# An antibody Fv against a DUF1657 domain-containing protein

The starting design is an antibody Fv whose loops lie across a largely helical surface of its target, a DUF1657 domain-containing protein. All structures and binding effects described here are computed predictions, not experimental measurements.

Target: MTIVSNLKSCIASMKGAKESLSRLVLLSSADQAKRAFHESMMEMEEIEQDLTKRLAVIERKKPQYKS

Starting design: VH: EVKLLESGGGLVQPGGSLKLSCAASGFTFSSARMNWVRQAPGKGLEWIGEISRRGNVINYTPSLKDKFIISRDNAKNTLYLQMIKVRSEDTALYYCVRVDTESGSLDSWGQGTLVTVSA VL: QAVVTQESALTTSPGETVTLTCRSSTGAVSTDYFANWVQEKPDHLFTGLIGGTNIRVPGVPARFSGSLIGDKAALTITGAQTEDEAIYFCALEYYKTTVFGGGTKLTVL

Here is the predicted structure of the unmutated complex.
Amino acid sequence: MTIVSNLKSCIASMKGAKESLSRLVLLSSADQAKRAFHESMMEMEEIEQDLTKRLAVIERKKPQYKS
Amino acid sequence: EVKLLESGGGLVQPGGSLKLSCAASGFTFSSARMNWVRQAPGKGLEWIGEISRRGNVINYTPSLKDKFIISRDNAKNTLYLQMIKVRSEDTALYYCVRVDTESGSLDSWGQGTLVTVSA
Amino acid sequence: QAVVTQESALTTSPGETVTLTCRSSTGAVSTDYFANWVQEKPDHLFTGLIGGTNIRVPGVPARFSGSLIGDKAALTITGAQTEDEAIYFCALEYYKTTVFGGGTKLTVL
Repeated sequence: MTIVSNLKSCIASMKGAKESLSRLVLLSSADQAKRAFHESMMEMEEIEQDLTKRLAVIERKKPQYKS
Repeated sequence: EVKLLESGGGLVQPGGSLKLSCAASGFTFSSARMNWVRQAPGKGLEWIGEISRRGNVINYTPSLKDKFIISRDNAKNTLYLQMIKVRSEDTALYYCVRVDTESGSLDSWGQGTLVTVSA
Repeated sequence: QAVVTQESALTTSPGETVTLTCRSSTGAVSTDYFANWVQEKPDHLFTGLIGGTNIRVPGVPARFSGSLIGDKAALTITGAQTEDEAIYFCALEYYKTTVFGGGTKLTVL
């Protein structure tokens, strides 16, 4: 597994977790729990965006680091 | 005590650009999501958008997304609003607003900075 | 794009209970929304009252409460006081965006 392929897998997993948290907001009846799931979803979106930016940087250098 | 102080408003011609600032103090700025909200003369409030804690996720009112750029500098405790190709309809008081992450409350507001677009 | 509708004006008397409502044009305000309430007093003095539909901001008097009533968000003032005369905005947060209502002018006579 390359660094690029591992990072792509990580980003895909983060997107899945983010969507699961979004669904938990819709399903929860407790307002405090709903708020916590929503805030967690927002934090995961931040992390996803950071990783996506990192992937773009690595892919721009990709010919230099491919085996 | 939470304090938010907007600045950079003033008179601008249609088609011009302007960058507003909001100086924050009395809380950990990097731990808060921040909003920009505006109020045109004699009108209600219009939500412009929200920026995440790190500044890398920004959400806008869809009809406004091409008119504004929200950014932040956590090292300077400052929130920014870049206004692009302003029109007369952009004449308003512009408010910096803190979001409490535990409740989602729009809990703290600045006094606003007035932007006037001369027709 | 959703339109958030509030009563334009309401009148109450000191000691009375008054309820302000907030409706979305796209359907019922359900538990999928977070409703926020903001008070505006003269010279554009804005203060947050309620977030997360029913979570009171610390320092806000207990007479203010937020809830869902039917298909609307609601702000209830139990035992209104003359100092509660103000404009009240609701803001409905759905997913990643927020939309303000037009505001309700509350008169306390």

Numbering is sequential along each chain rather than following an antibody scheme. Binder residues are labelled heavy or light, and all others belong to the target.

The heavy chain faces an acidic stretch, with salt bridges from heavy Arg33 to Glu39, heavy Arg53 to Glu39 and Glu43, and heavy Arg54 to Asp50. The light chain meets a more mixed surface. Light Phe34 rests against Lys34, Arg35 and His38, light Glu93 pairs with Arg35, and light Lys96 pairs with Glu45. Each design is made from, and compared with, the best so far, called the incumbent.

## CDR-H2 and the light-chain loops

In the heavy N56L variant, predicted recognition of the target improves over the starting design. The asparagine hydrogen-bonds to Asp50 and the backbone of Glu46. Leucine lies against both residues and bonds to Glu46 through its own backbone, as heavy Gly55 now does too. Even acidic side chains offer carbon surface, and covering it may be worth more than exposed polar bonds. This design becomes the incumbent.

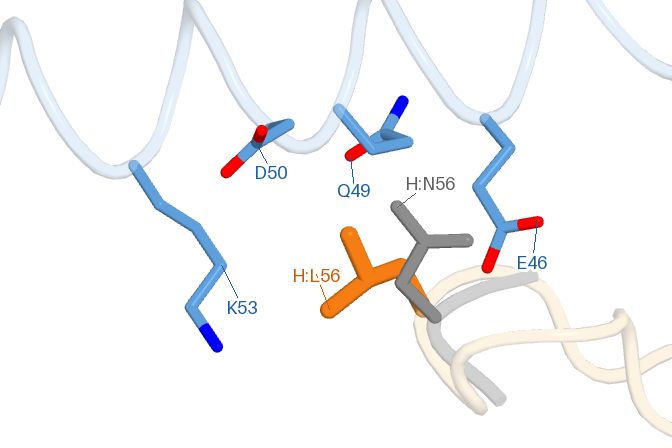
Heavy N56L, with the old side chain gray, the new one orange, and target Glu46, Gln49, Asp50 and Lys53 blue. These views use one predicted model apiece and draw its polar contacts as dashes; the text counts only contacts that most of the models share.

Light Y95K makes predicted binding essentially no different. The tyrosine only grazes Ser22, His38 and Met41, and lysine grazes His38 alone, so there seems little to lose or gain. The tyrosine stays.

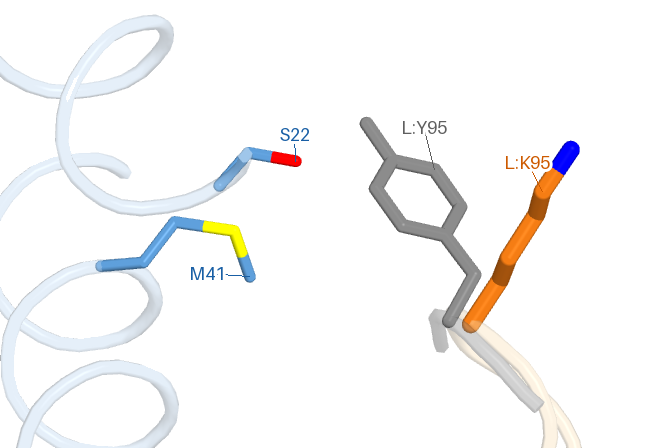
Light Y95K beside target Ser22 and Met41.

For heavy L56I/light F34P, computed binding is far weaker than the incumbent's. Heavy Leu56 covers Glu46 and Asp50, while light Phe34 contacts Val25, Lys34, Arg35 and His38. The variant cannot be placed reliably, so its contacts are unknown. Proline removes an aromatic surface and may distort the loop, but isoleucine's branching could also contribute. Neither is kept.

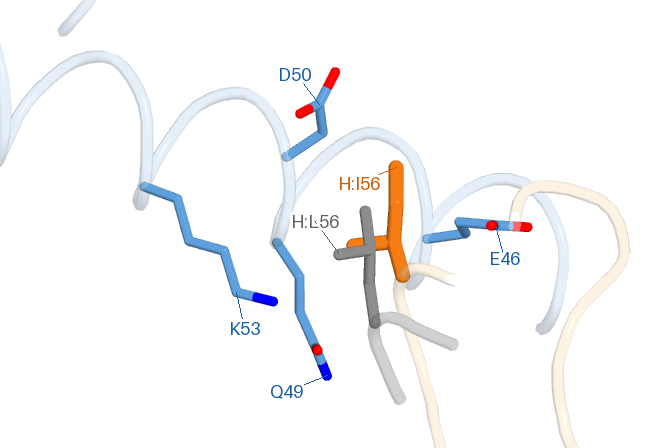
Heavy L56I beside target Glu46, Gln49, Asp50 and Lys53.

Heavy V57K/light Y95V leaves the Fv a weaker predicted binder and is dropped. Heavy Val57 sits against Glu45 and Glu46, whereas light Tyr95 is peripheral. Lysine might seem suited to those glutamates, but no dependable structure emerges to explain the loss or assign it to either change.

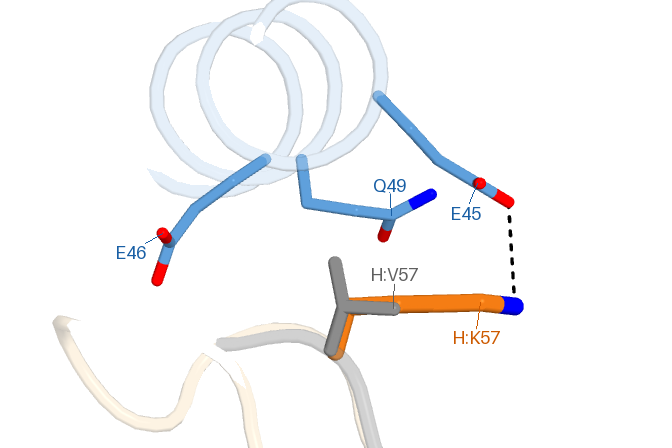
Heavy V57K beside target Glu45, Glu46 and Gln49.

With light D32M, the modelled interaction benefits. Aspartate only brushes Leu26 and methionine only brushes Lys34, so direct contacts explain little. Elsewhere, heavy Thr101 gains contact with Arg35 and Glu39, and heavy Arg53 bridges to Glu39, while light Glu93 loses its bridge to Arg35. The gain may come from a shift in how the Fv sits. Methionine is carried forward.

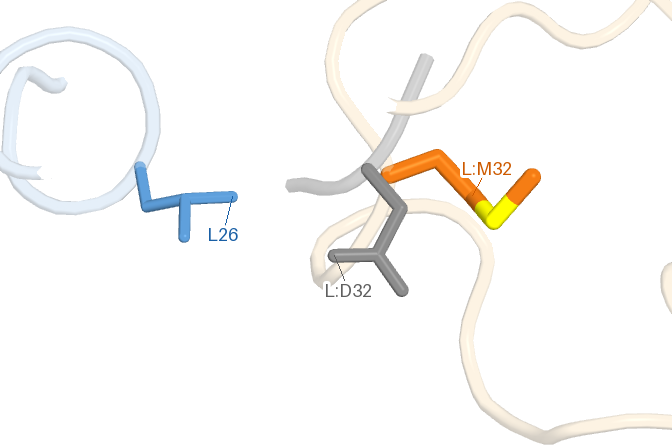
Light D32M beside target Leu26.

In the heavy R53K/light E93Q variant, predicted recognition is better than in the incumbent. Heavy Lys53 keeps the salt bridge to Glu43 but not that to Glu39, and light Gln93 preserves the hydrogen bond to His38. The backbone of heavy Ser103 now bonds to Arg35, while light Tyr95 and light Lys96 settle against Met41 and Glu45, respectively. Both changes enter the incumbent, and neither can be credited alone.

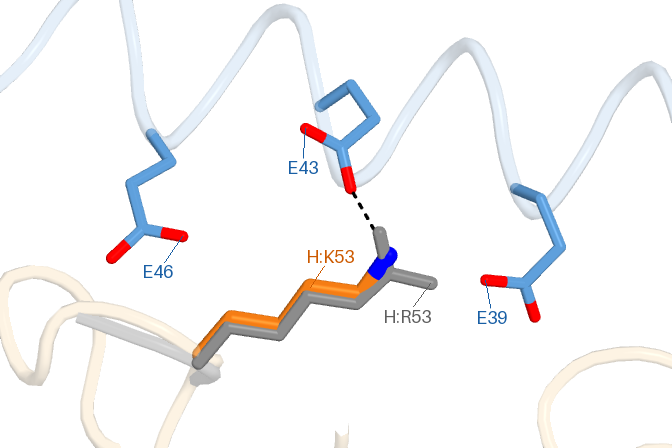
Heavy R53K beside target Glu39, Glu43 and Glu46.

## Around target Arg35, His38 and Glu39

Heavy R33D makes predicted binding far weaker and is discarded. Although close to the like-charged Arg35, the arginine forms a salt bridge with Glu39 and lies against Met42. Aspartate holds no lasting contact, plausibly because it is short and shares the charge of Glu39.

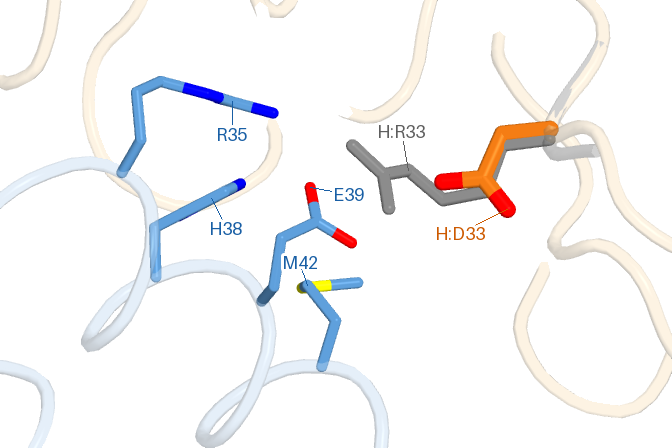
Heavy R33D beside target Arg35, His38, Glu39 and Met42.

For heavy G104T/light Q93Y, modelled binding falls far below the incumbent's. Heavy Gly104 skims Arg35, and threonine adds only a faint touch on Glu39. Light Tyr93 loses glutamine's hydrogen bond to His38, and the backbone bond from heavy Thr101 to Arg35 also disappears. Added bulk at either site could be responsible, and neither change is kept.

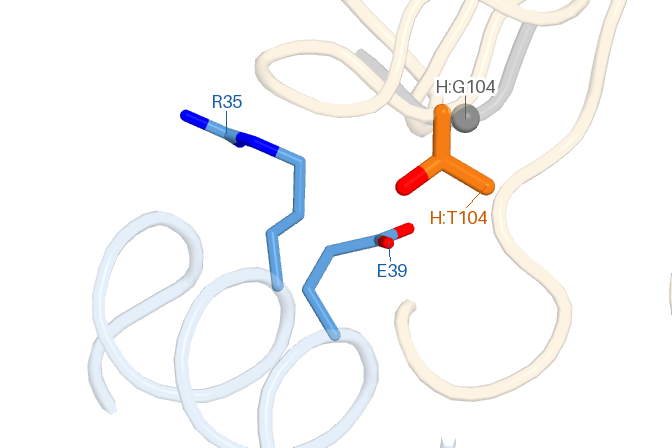
Heavy G104T beside target Arg35 and Glu39.

Light I55L leaves the Fv about as good a binder in the predictions. Both side chains rest against Arg35, suggesting that this contact accepts either aliphatic shape. Isoleucine remains.

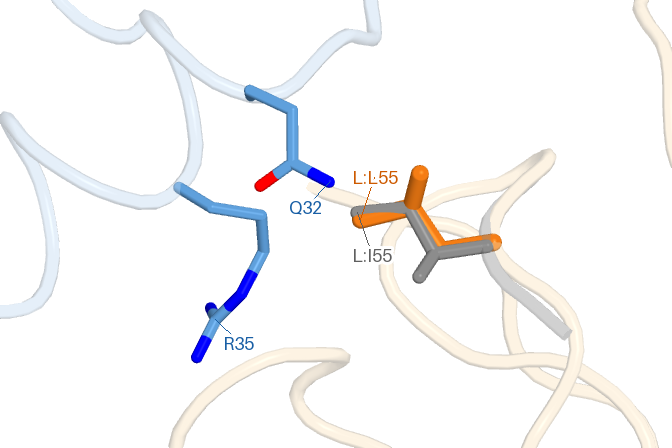
Light I55L beside target Gln32 and Arg35.

The computed interaction between the target and the light Q93Y/K96H variant suffers greatly. Tyrosine leans on His38 without glutamine's hydrogen bond, and histidine gives up lysine's salt bridge and packing with Glu45. The backbones of heavy Glu102 and heavy Ser103 also release Arg35. Both designs containing light Tyr93 fare badly, which casts suspicion on it without isolating it. The incumbent stands.

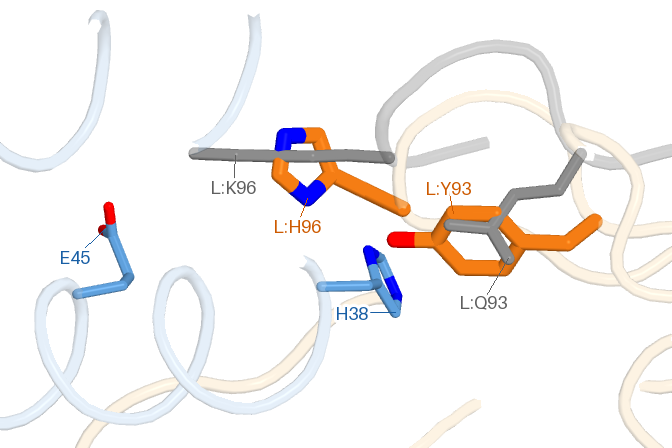
Light Q93Y/K96H beside target His38 and Glu45.

In the heavy G55K/T101H variant, predicted recognition is poorer than in the incumbent. The two positions keep their backbone bonds to Glu46 and Arg35, respectively, and histidine even adds a hydrogen bond to Glu39. These contacts do not explain the decline, and the pair is set aside.

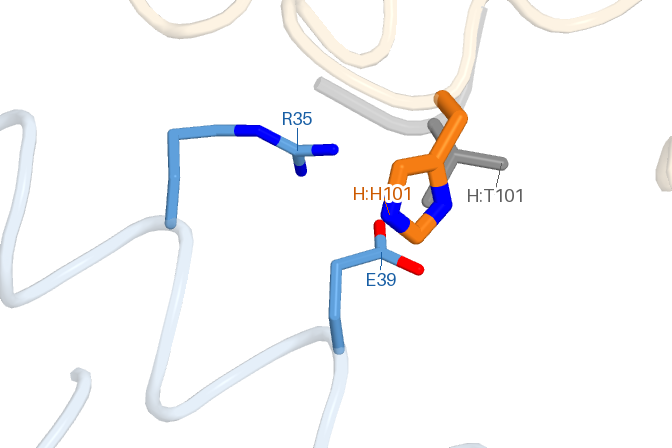
Heavy T101H beside target Arg35 and Glu39.

Heavy G104S/light K96F makes modelled binding weaker. Serine presses more closely on Arg35 than glycine does, but heavy Thr101 and heavy Ser103 lose their backbone bonds to it. Phenylalanine contacts Met41, Met42 and Glu45 at the cost of lysine's salt bridge. The new packing apparently fails to repay the lost polar contacts, and neither change is adopted.

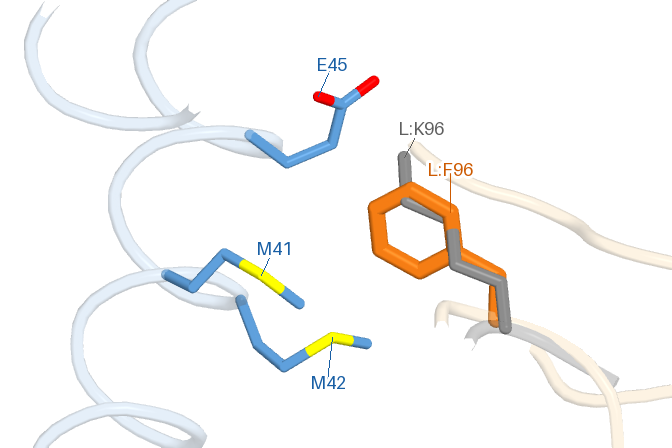
Light K96F beside target Met41, Met42 and Glu45.

## The contacts of CDR-H2, CDR-L1 and CDR-H1

For heavy L56M, expected binding is on par with the incumbent's. Methionine reproduces leucine's contacts with Glu46, Asp50 and Lys53 and also reaches Gln49. Either nonpolar side chain seems to cover this patch adequately, and leucine stays.

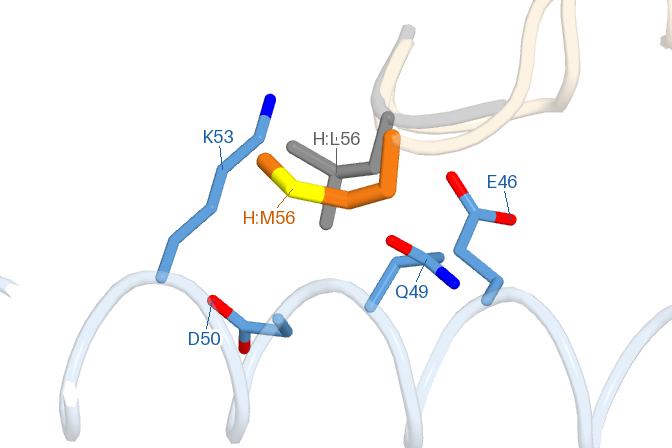
Heavy L56M beside target Glu46, Gln49, Asp50 and Lys53.

Light Y33R leaves the Fv a roughly equal predicted binder. Like tyrosine, arginine hydrogen-bonds to Ser22, lies over Val25 and Leu26, and bonds to Lys34 through its backbone, although it loses His38 and Met41. Its long stem and polar tip may stand in for the ring and hydroxyl. Tyrosine is retained.

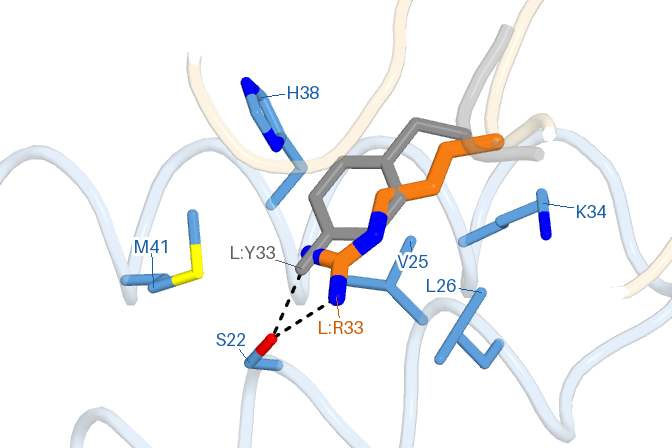
Light Y33R beside target Ser22, Val25, Leu26, Lys34, His38 and Met41.

With heavy R33Q, the predicted interaction suffers severely. Glutamine replaces neither the salt bridge to Glu39 nor the contact with Met42, and it is not kept. Because a neutral residue fails as aspartate does, losing arginine's charge and reach is a likelier explanation than repulsion alone.

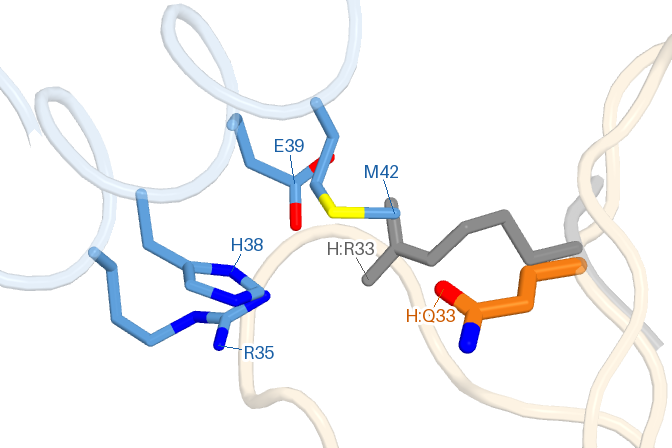
Heavy R33Q beside target Arg35, His38, Glu39 and Met42.

## The whole interface

The best design carries heavy R53K/N56L and light D32M/E93Q. Its predicted binding is far better than that of the start, and its interface is modelled with moderate confidence.

Final design: VH: EVKLLESGGGLVQPGGSLKLSCAASGFTFSSARMNWVRQAPGKGLEWIGEISKRGLVINYTPSLKDKFIISRDNAKNTLYLQMIKVRSEDTALYYCVRVDTESGSLDSWGQGTLVTVSA VL: QAVVTQESALTTSPGETVTLTCRSSTGAVSTMYFANWVQEKPDHLFTGLIGGTNIRVPGVPARFSGSLIGDKAALTITGAQTEDEAIYFCALQYYKTTVFGGGTKLTVL

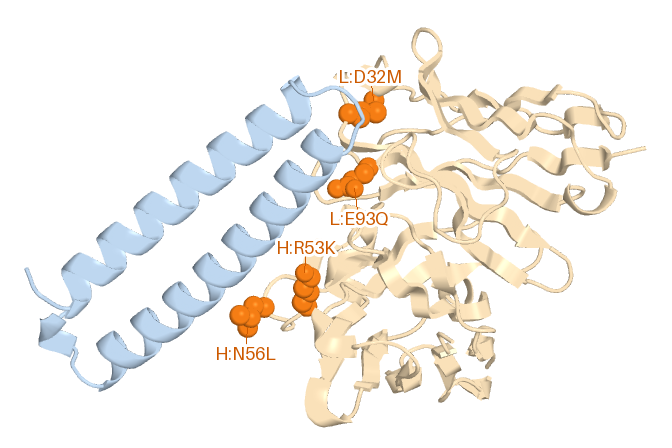
The final complex, with the target pale blue, the binder pale orange, and side chains that differ from the start as orange spheres.

Along the target's acidic stretch, the predictions favor positive charges with specific partners: above all heavy Arg33 at Glu39, alongside heavy Lys53 at Glu43 and probably light Lys96 at Glu45. Heavy Arg54 pairs with Asp50, though its contribution is untested. At heavy position 56, they favor nonpolar leucine or methionine.

On the mixed surface, they favor tyrosine or arginine at light 33, isoleucine or leucine at light 55, and methionine over aspartate at light 32. Less certainly, since the evidence comes from paired changes, they favor aromatic light Phe34, compact heavy Val57, and light Gln93 bonding to His38.

The changes to avoid are those that remove heavy Arg33 and, more tentatively, those that put proline at light 34 or tyrosine at light 93, enlarge heavy Gly55 or heavy Gly104, or loosen the CDR-H3 backbone's hold on Arg35.